# Fitting an antibody to the helices of a bacterial zinc transporter

The target is a bacterial zinc transporter, or possibly one domain of it: MSEKSTIEKLQILLPHWVEHNNNHEAEFSKWAEAAGQAGEKSLAELLNKAVASMAATDAILKEALKLVGGPGKEHHHHHHHGHDHDHDHHHN

The starting binder is an antibody Fv: VH: EVQLVQSGAEVKKPGSSVKVSCKASGGTFSTSVISWVRQAPGQGLEWMGAIIPGLDMTNYAQKFQGRVTITADESTSTAYMELSSLRSEDTAVYYCARLILRGELVTYWGQGTLVTVSS VL: NFMLTQPHSVSESPGKTVTISCTRSSGSISEIYVQWYQQRPGSAPTTVIYEDSKRPSGVPDRFSGSIDSSSNSASLTISGLKTEDEADYYCQSTIISELIAVFGGGTKLTVL

Structure prediction before any mutation:
């Protein structure tokens, strides 16, 4: 198993971090809506601001991805199918 | 279904101010970059500045620093651009352009607002 | 801090292929995302390419975008030219970390 360089690792990690952040943003947005419906306007506003901050962060991470040469090439040469643990049913 | 609808054309006198509105629909307004871009007759597109409404974060092109103010109202999903101390060379079509920060980073354009500055 | 330079005009016959260049003055074109806009006379711009080479829904696949590090340029290529492709074309990049946008000067495409 060859050791990936820092750049090669970031080419894989950056897209995963953005995707992970998208999941958190969706949850924060749902709870911001629920907080607003419960009359907690200041709480909803803070949760929505957190969503906006994360969205800007995701775009900056995409700029970082451009600097490292784009997303990493994930080759499944050993078995070529990615059947290992790829069952990510995010909301069920 | 992402749409940007701008306010109507305006005729202004030199030395006055103009405020153009841009109402966005579709997608999340607070997680957008809203840019203002103008185009003088027969000329190219000139970036004036931008806002991220959810962060109330702005930046302006140096040429317009001190004359332009960009704001947003999240409750109405509307961005505004105000240009002060108008001159005849400010006669242009003013566009808003929206980049949604989540998902596809595609820019959507408003229909444009003609501002004519004449004495 | 950088400029995007385009030819002032290009022309080509219907059915042929045209390429419009967009050269970055300082820094690497490979380090930014490039958009292309089409503007027909009297109309607002519309996006034909984003993120260097991606097409929005509804943009025909005869429009393509590319990056060339050796010439430090982006390119918009339009194959199978049609008379309705006659328009002004702008390259552009937004640097979100700095909240700035840089536009090319525009290229008038004439279809003869």
């Amino acid at each position: 198993m060859s050791e990936k360089s820092t750049i090669e690792k970031l080419q894989i990690l950056l897209p995963h971090w953005v995707e992970h952040n998208n999941n958190h943003e969706a949850e924060f947005s749902k709870w911001a809506e629920a907080a607003g419906q419960a009359g907690e306007k200041s709480l909803a506003e803070l949760l929505n601001k957190a969503v906006a901050s994360m969205a800007a962060t995701d775009a900056i991470l995409k700029e970082a991805l451009k600097l490292v040469g784009g997303p990493g090439k994930e080759h499944h040469h050993h078995h070529h199918h990615g059947h290992d643990h790829d069952h990510d049913h995010h909301h069920n | 279904e992402v749409q940007l609808v701008q306010s109507g054309a305006e005729v202004k006198k030199p030395g006055s101010s103009v405020k153009v509105s841009c109402k966005a629909s579709g997608g999340t307004f607070s997680t957008s970059v809203i840019s203002w871009v103008r185009q003088a007759p027969g000329q190219g597109l000139e970036w004036m500045g931008a806002i991220i409404p959810g962060l109330d974060m702005t930046n302006y092109a140096q040429k317009f620093q001190g004359r332009v103010t960009i704001t947003a109202d999240e409750s109405t999903s509307t961005a505004y651009m105000e240009l002060s101390s108008l001159r005849s060379e400010d006669t242009a079509v003013y566009y808003c352009a929206r980049l949604i920060l989540r998902g596809e980073l595609v820019t959507y354009w408003g229909q444009g607002t003609l501002v004519t500055v004449s004495s | 801090n950088f400029m995007l330079t385009q030819p002032h005009s290009v022309s080509e016959s219907p059915g042929k292929t045209v390429t419009i260049s967009c050269t970055r003055s300082s820094g690497s074109i490979s380090e930014i995302y490039v958009q292309w806009y089409q503007q027909r006379p009297g109309s607002a711009p519309t996006t034909v390419i984003y993120e260097d080479s991606k097409r929005p829904s509804g943009v025909p696949d005869r429009f393509s975008g590319s990056i060339d590090s050796s010439s430090n340029s982006a390119s918009l290529t339009i194959s199978g030219l049609k008379t309705e492709d006659e328009a002004d074309y702008y390259c552009q990049s937004t640097i979100i970390s700095e909240l700035i946008a840089v536009f090319g000067g525009g290229t008038k495409l004439t279809v003869l």

The site is helical, with an alanine-rich patch (A52, A55, A56, A59) bordered by charged E25, K62, E63 and K66. Binder residues carry the label VH or VL, unlabelled residues are the target's, and numbering is sequential along each chain. Every structure and outcome here is computed, and none has been confirmed by experiment.

Initially, VH T31, VH L55 and VH L101 cover the alanine patch, while VH R102 pairs with E25. VL D52 pairs with K66, and VL I96 and VL S97 hydrogen-bond to E63. Each design modifies the baseline, meaning the best design so far.

## The charged border

Does predicted binding go up, down or stay flat after VH R102→H, VL E31→F and VL S97→D?

Result: Down, sharply. The variant cannot be placed reliably, so its contacts are unknown. Histidine probably cannot reproduce the arginine's salt bridge to E25, and aspartate would put a negative charge beside E63, where serine offers a hydrogen bond.

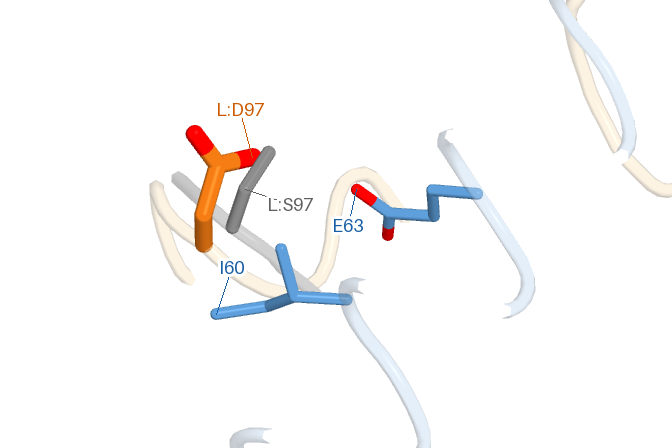
VL S97→D is laid onto the baseline pose, with the old side chain gray, the new one orange, and target I60 and E63 blue. Dashes in these pictures mark polar contacts in a single prediction; the text goes by what most predictions agree on, which may be fewer bonds.

Is the combination of VH E104→G, VL E31→K and VL I95→K harmful or helpful?

Result: Helpful, by prediction, and it becomes the baseline. VL K31 still rests against L67 and adds a hydrogen bond to its backbone. VH position 104 has no stable contact either way, and VL position 95 still only grazes E63. The new bond or the more positive charge may contribute.

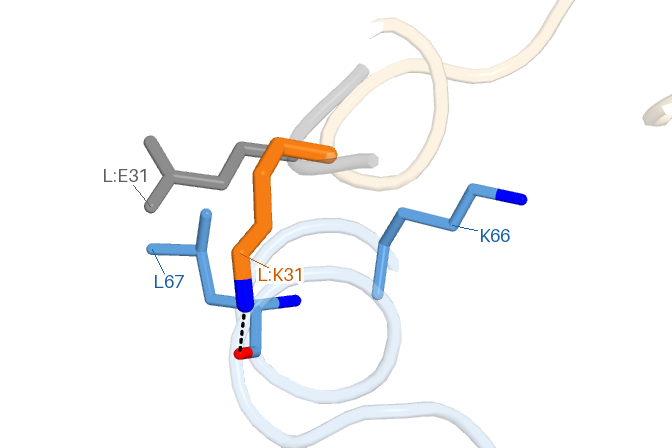
VL E31→K is shown beside target K66 and L67.

How would you rate VH I100→D with VH L105→D: helps, hurts or neutral?

Result: It helps predicted binding, and both are carried forward. VH L105 merely leans on K62, whereas aspartate forms a salt bridge with it. VH position 100 has no lasting contact before or after, so charge pairing is the likelier explanation, although the two are not tested separately.

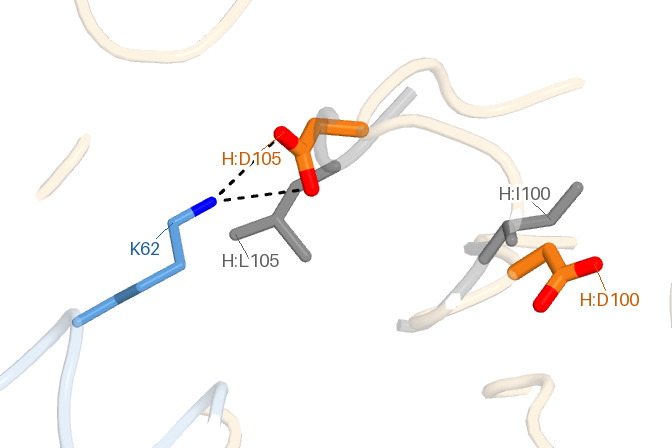
VH L105→D and VH I100→D are shown with target K62.

After VH T31→D, VH R102→K and VL K95→L, is the binder expected to hold on more or less avidly?

Result: Much less avidly, it seems. Lysine stays against A55 but loses the E25 salt bridge, suggesting that arginine's reach and shape matter as well as its charge. VH D31 gives up V51, and VL position 95 remains marginal. Elsewhere, VH L101 gains A56 while VL S97 loses I60.

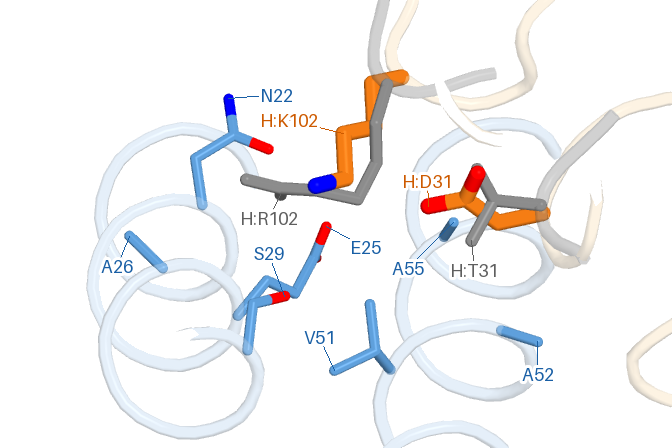
VH R102→K and VH T31→D appear with target residues including E25, V51, A52 and A55.

## The alanine patch and neighbouring E25

Is the design with VH L55→V, VH L101→F, VL S30→G and VL K54→N worse at binding than the baseline?

Result: Yes, it is predicted to be far worse. Valine keeps the contacts with A52 and S53, and phenylalanine extends from A55 to A56 and A59. Both VL positions stay peripheral. These contacts do not explain the loss, but they show that touching more residues need not help.

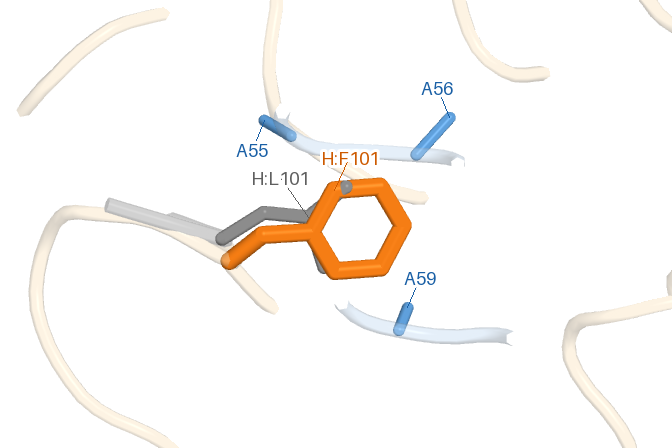
VH L101→F is shown against target A55, A56 and A59.

Up, down or flat: where does modelled binding go after VH T31→A, VH G54→E, VH L101→D and VL D52→P?

Result: Far down. No dependable complex emerges. Judging from the baseline, proline forfeits the K66 salt bridge, alanine offers less surface to V51, A52 and A55, and the new acids approach a patch whose methyl groups cannot compensate a buried charge.

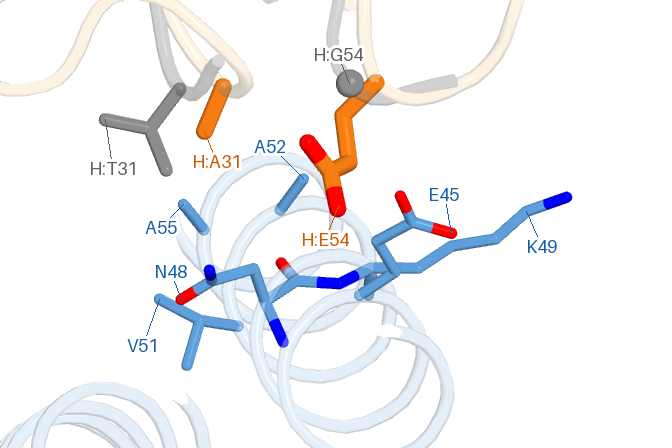
VH T31→A and VH G54→E are laid onto the baseline pose near target K49, V51, A52 and A55.

Is VH R102→Y with VL I32→Q harmful or helpful to predicted binding?

Result: Very harmful, apparently. Tyrosine lies against E25 and A26, but the salt bridge and the A55 contact are gone. VL position 32 also loses its backbone hydrogen bond to K66. Either polar loss could matter.

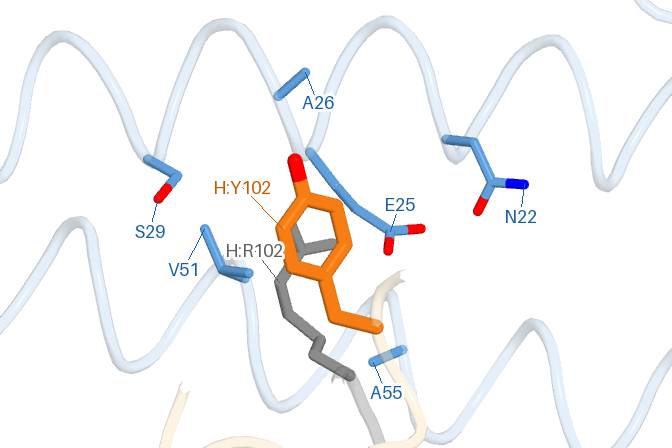
VH R102→Y appears with target residues including E25, A26 and A55.

Does the set VH S30→A, VH L55→H and VH L101→F help, hurt or leave things neutral?

Result: It hurts computed binding badly. Histidine touches A56 instead of the leucine's A52 and S53, and VH position 30 loses its faint touch on A52. Phenylalanine again spans A55, A56 and A59. Leucines may fit this patch better than rings do.

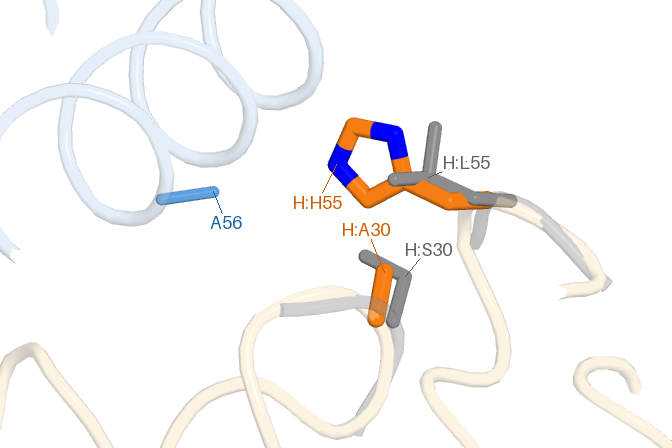
VH L55→H and VH S30→A are shown with target A56, the old binder laid onto the new pose.

After VH S30→R, VH R102→M, VL Y33→F and VL S53→M, does the binder bind more or less avidly?

Result: Far less avidly, the prediction suggests. Methionine touches E25 and V51 but cannot form a salt bridge. Phenylalanine stays against K62 and K66, yet lacks the hydroxyl for bonding to the K62 backbone. These losses plausibly outweigh the new contact between VH R30 and N48. VL position 53 remains uninvolved.

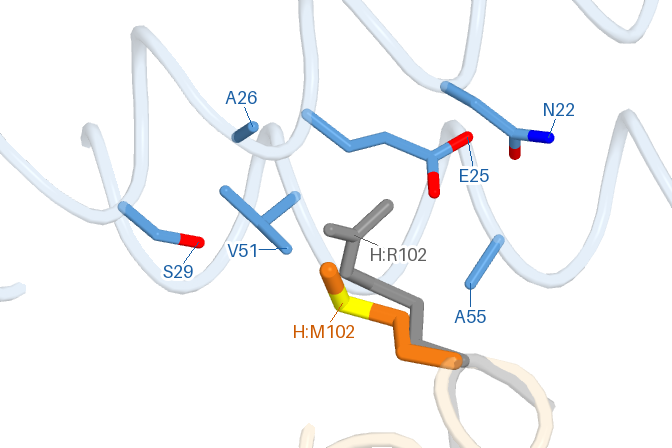
VH R102→M is shown near target E25, V51 and A55.

Is the variant with VH G54→N, VH L55→Y, VL K95→D and VL I96→L expected to bind worse than the baseline?

Result: Yes, much worse. Its placement is too uncertain to read contacts from. Larger VH side chains might crowd A52 and S53, while the VL substitutions bring an acid near E63 and could disturb the fit against A59.

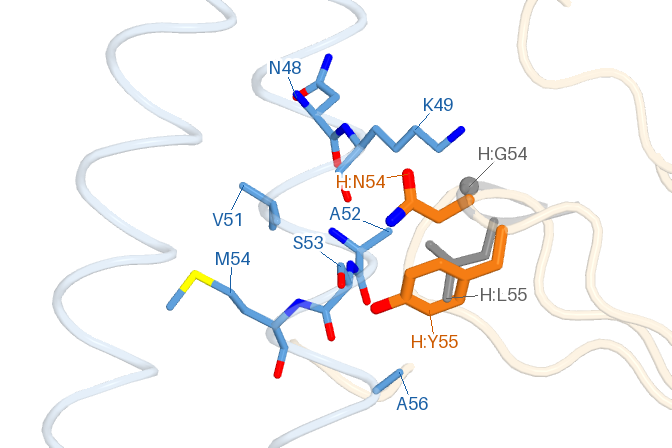
VH L55→Y and VH G54→N are laid onto the baseline pose near target K49, A52 and S53.

Is computed binding up, down or flat after VH R102→S, VL S30→T and VL K31→R?

Result: Down. Serine only brushes E25 and A55, whereas the arginine contacts both and pairs with E25. VL position 30 still grazes K66 and VL position 31 still rests on L67, so the missing VH arginine is the natural suspect.

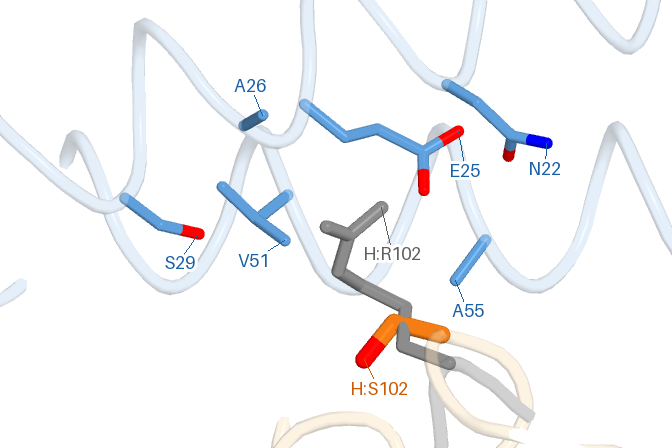
VH R102→S appears with target residues including E25 and A55.

Are VH L101→Y, VL D52→W and VL S53→Q together harmful or helpful?

Result: Severely harmful, by prediction. No trustworthy binding arrangement is found. Tryptophan cannot replace the aspartate's charge opposite K66, and tyrosine may be too bulky where leucine meets A55.

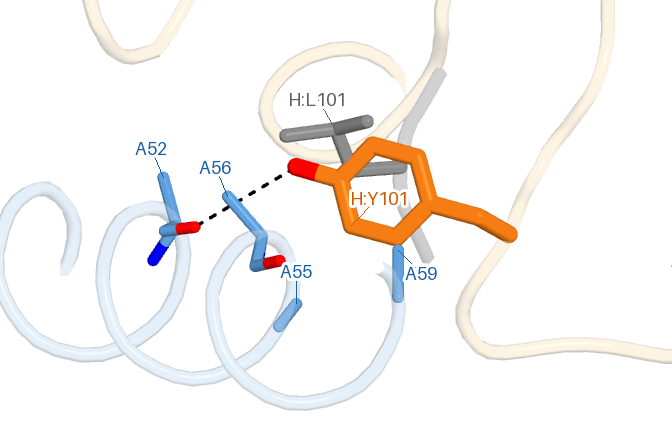
VH L101→Y is shown with target A52, A55, A56 and A59.

## The CDR1 and CDR3 loops

How do you rate VH T28→S, VH S30→G, VL T94→L and VL I100→Y: helps, hurts or neutral?

Result: The set helps modelled binding, and all four enter the baseline. VL L94 now grazes E63, VH position 30 still skims A52, and the other two have no persistent contact before or after. The contacts leave the gain unexplained, though an effect on loop shape is possible.

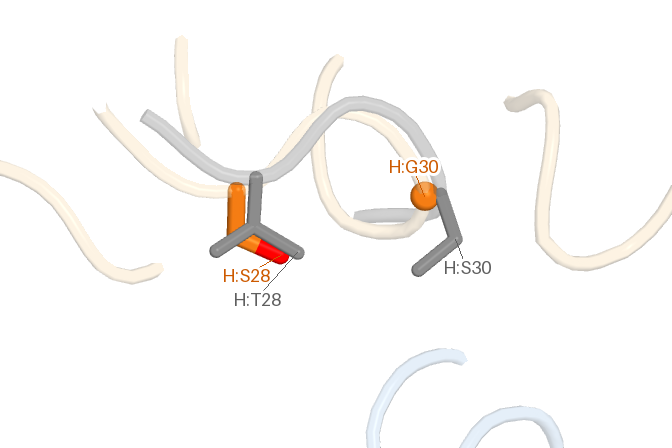
VH S30→G and VH T28→S are shown with no target residue close enough to draw.

After VH L101→V, VH R102→L, VL Y33→D and VL I96→N, is predicted binding more or less avid?

Result: Much less avid, it seems. The complex cannot be modelled with confidence. The replaced residues contact E25, A55, A59, K62, E63 and K66, so the design probably weakens several parts of the interface at once.

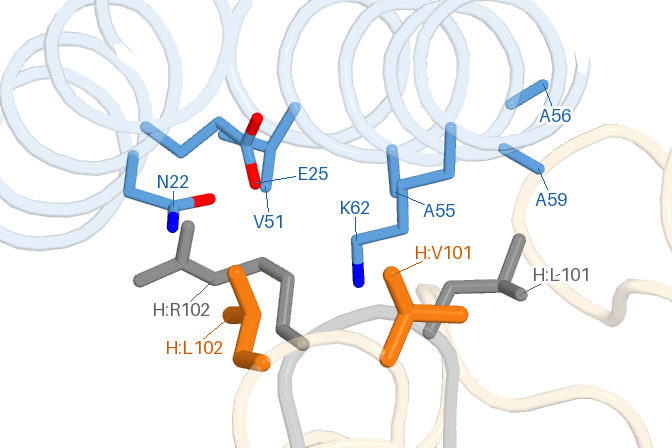
VH R102→L and VH L101→V appear near target E25, A55, A56 and A59.

Is the design with VH G30→S, VL K31→R and VL K95→I a worse binder than the baseline?

Result: Yes, it is predicted to be worse. Arginine rests on L67 as lysine does, and the two restored starting residues keep their light touches on A52 and E63. VH L101 even gains A56. Nothing in these contacts accounts for the decline.

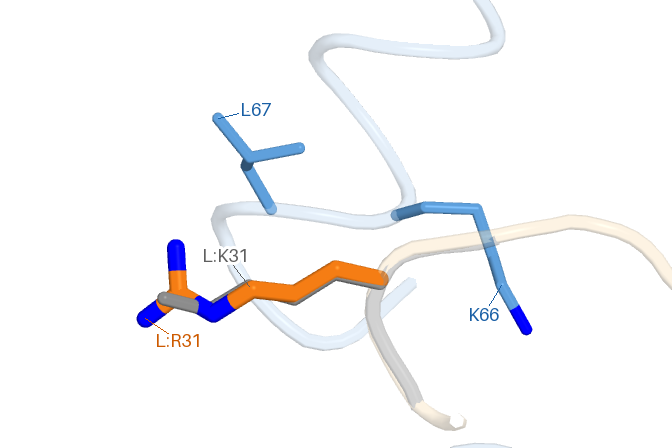
VL K31→R is shown beside target K66 and L67, the old binder laid onto the new pose.

Up, down or flat: what is expected of binding after VL K31→Y and VL S97→Y?

Result: Down, steeply. The tyrosines preserve the contacts with L67 and I60 respectively, but VL position 97 loses its backbone and side-chain hydrogen bonds to E63. A small hydroxyl-bearing residue seems to suit that spot better than a large one.

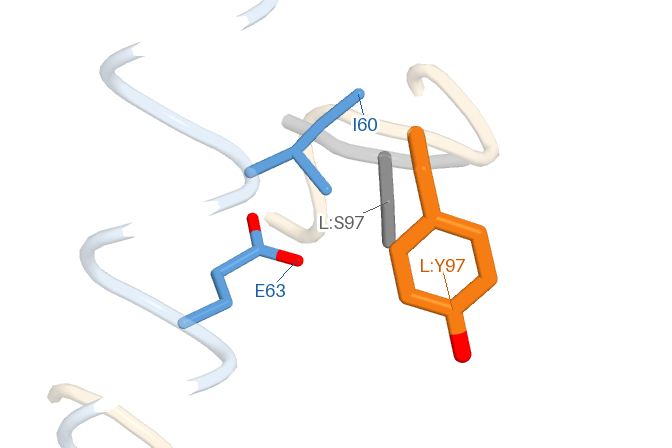
VL S97→Y is shown with target I60 and E63.

Helps, hurts or neutral: what do you make of VH G30→P, VH T31→N, VH D105→G and VL S97→R?

Result: It hurts predicted binding greatly. Glycine removes the K62 salt bridge, and proline still only skims A52. Asparagine gains a hydrogen bond to the A52 backbone but loses V51. Arginine keeps the backbone bond to E63 and replaces the serine's side-chain bond with a salt bridge, but leaves I60. The new polar contacts apparently fail to repay the losses.

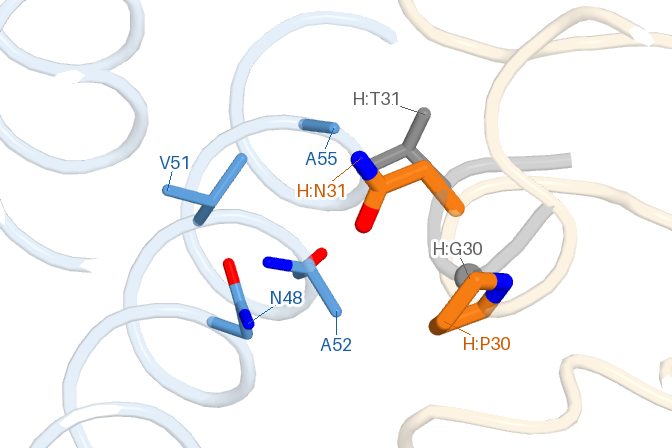
VH T31→N and VH G30→P appear with target N48, V51, A52 and A55.

## The whole interface

The best design carries VH T28→S, S30→G, I100→D, E104→G and L105→D, together with VL E31→K, T94→L, I95→K and I100→Y. Its sequence is: VH: EVQLVQSGAEVKKPGSSVKVSCKASGGSFGTSVISWVRQAPGQGLEWMGAIIPGLDMTNYAQKFQGRVTITADESTSTAYMELSSLRSEDTAVYYCARLDLRGGDVTYWGQGTLVTVSS VL: NFMLTQPHSVSESPGKTVTISCTRSSGSISKIYVQWYQQRPGSAPTTVIYEDSKRPSGVPDRFSGSIDSSSNSASLTISGLKTEDEADYYCQSLKISELYAVFGGGTKLTVL

It is predicted to bind far better than the start, and its interface is modelled with confidence. The unchanged VL E51 also pairs with K62 here, while VL K31 rests on L67 without its earlier hydrogen bond.

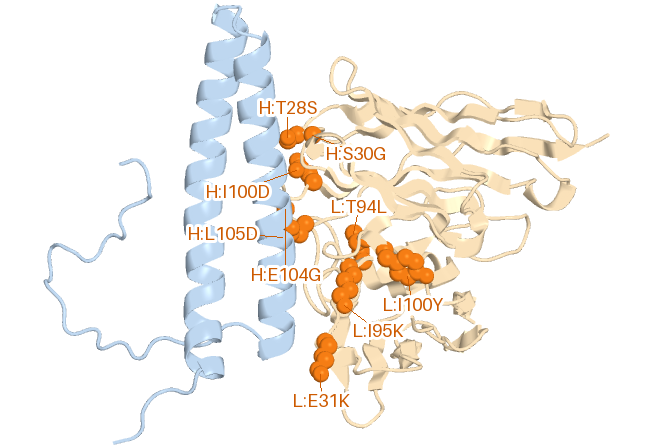
The final complex shows the target in pale blue and the binder in pale orange, with side chains that differ from the start as orange spheres.

What, then, does this target want? Because substitutions always come in groups, each preference is an inference. The predictions favor complementary charges around the border: VH R102 opposite E25, VH D105 and VL E51 opposite K62, and VL D52 opposite K66. Over the alanine patch they favor moderate, uncharged side chains, namely VH T31, VH L55, VH L101 and VL I96. They also favor hydroxyls at VL Y33 and VL S97 for the K62 backbone and E63, the backbone bond from VL I32 to K66, and lysine at VL position 31 against L67.

They disfavor rings or acids over the alanines, and trading away an established salt bridge for contacts elsewhere. In particular, every design that replaces VH R102 is predicted to bind worse, even the one that keeps its charge.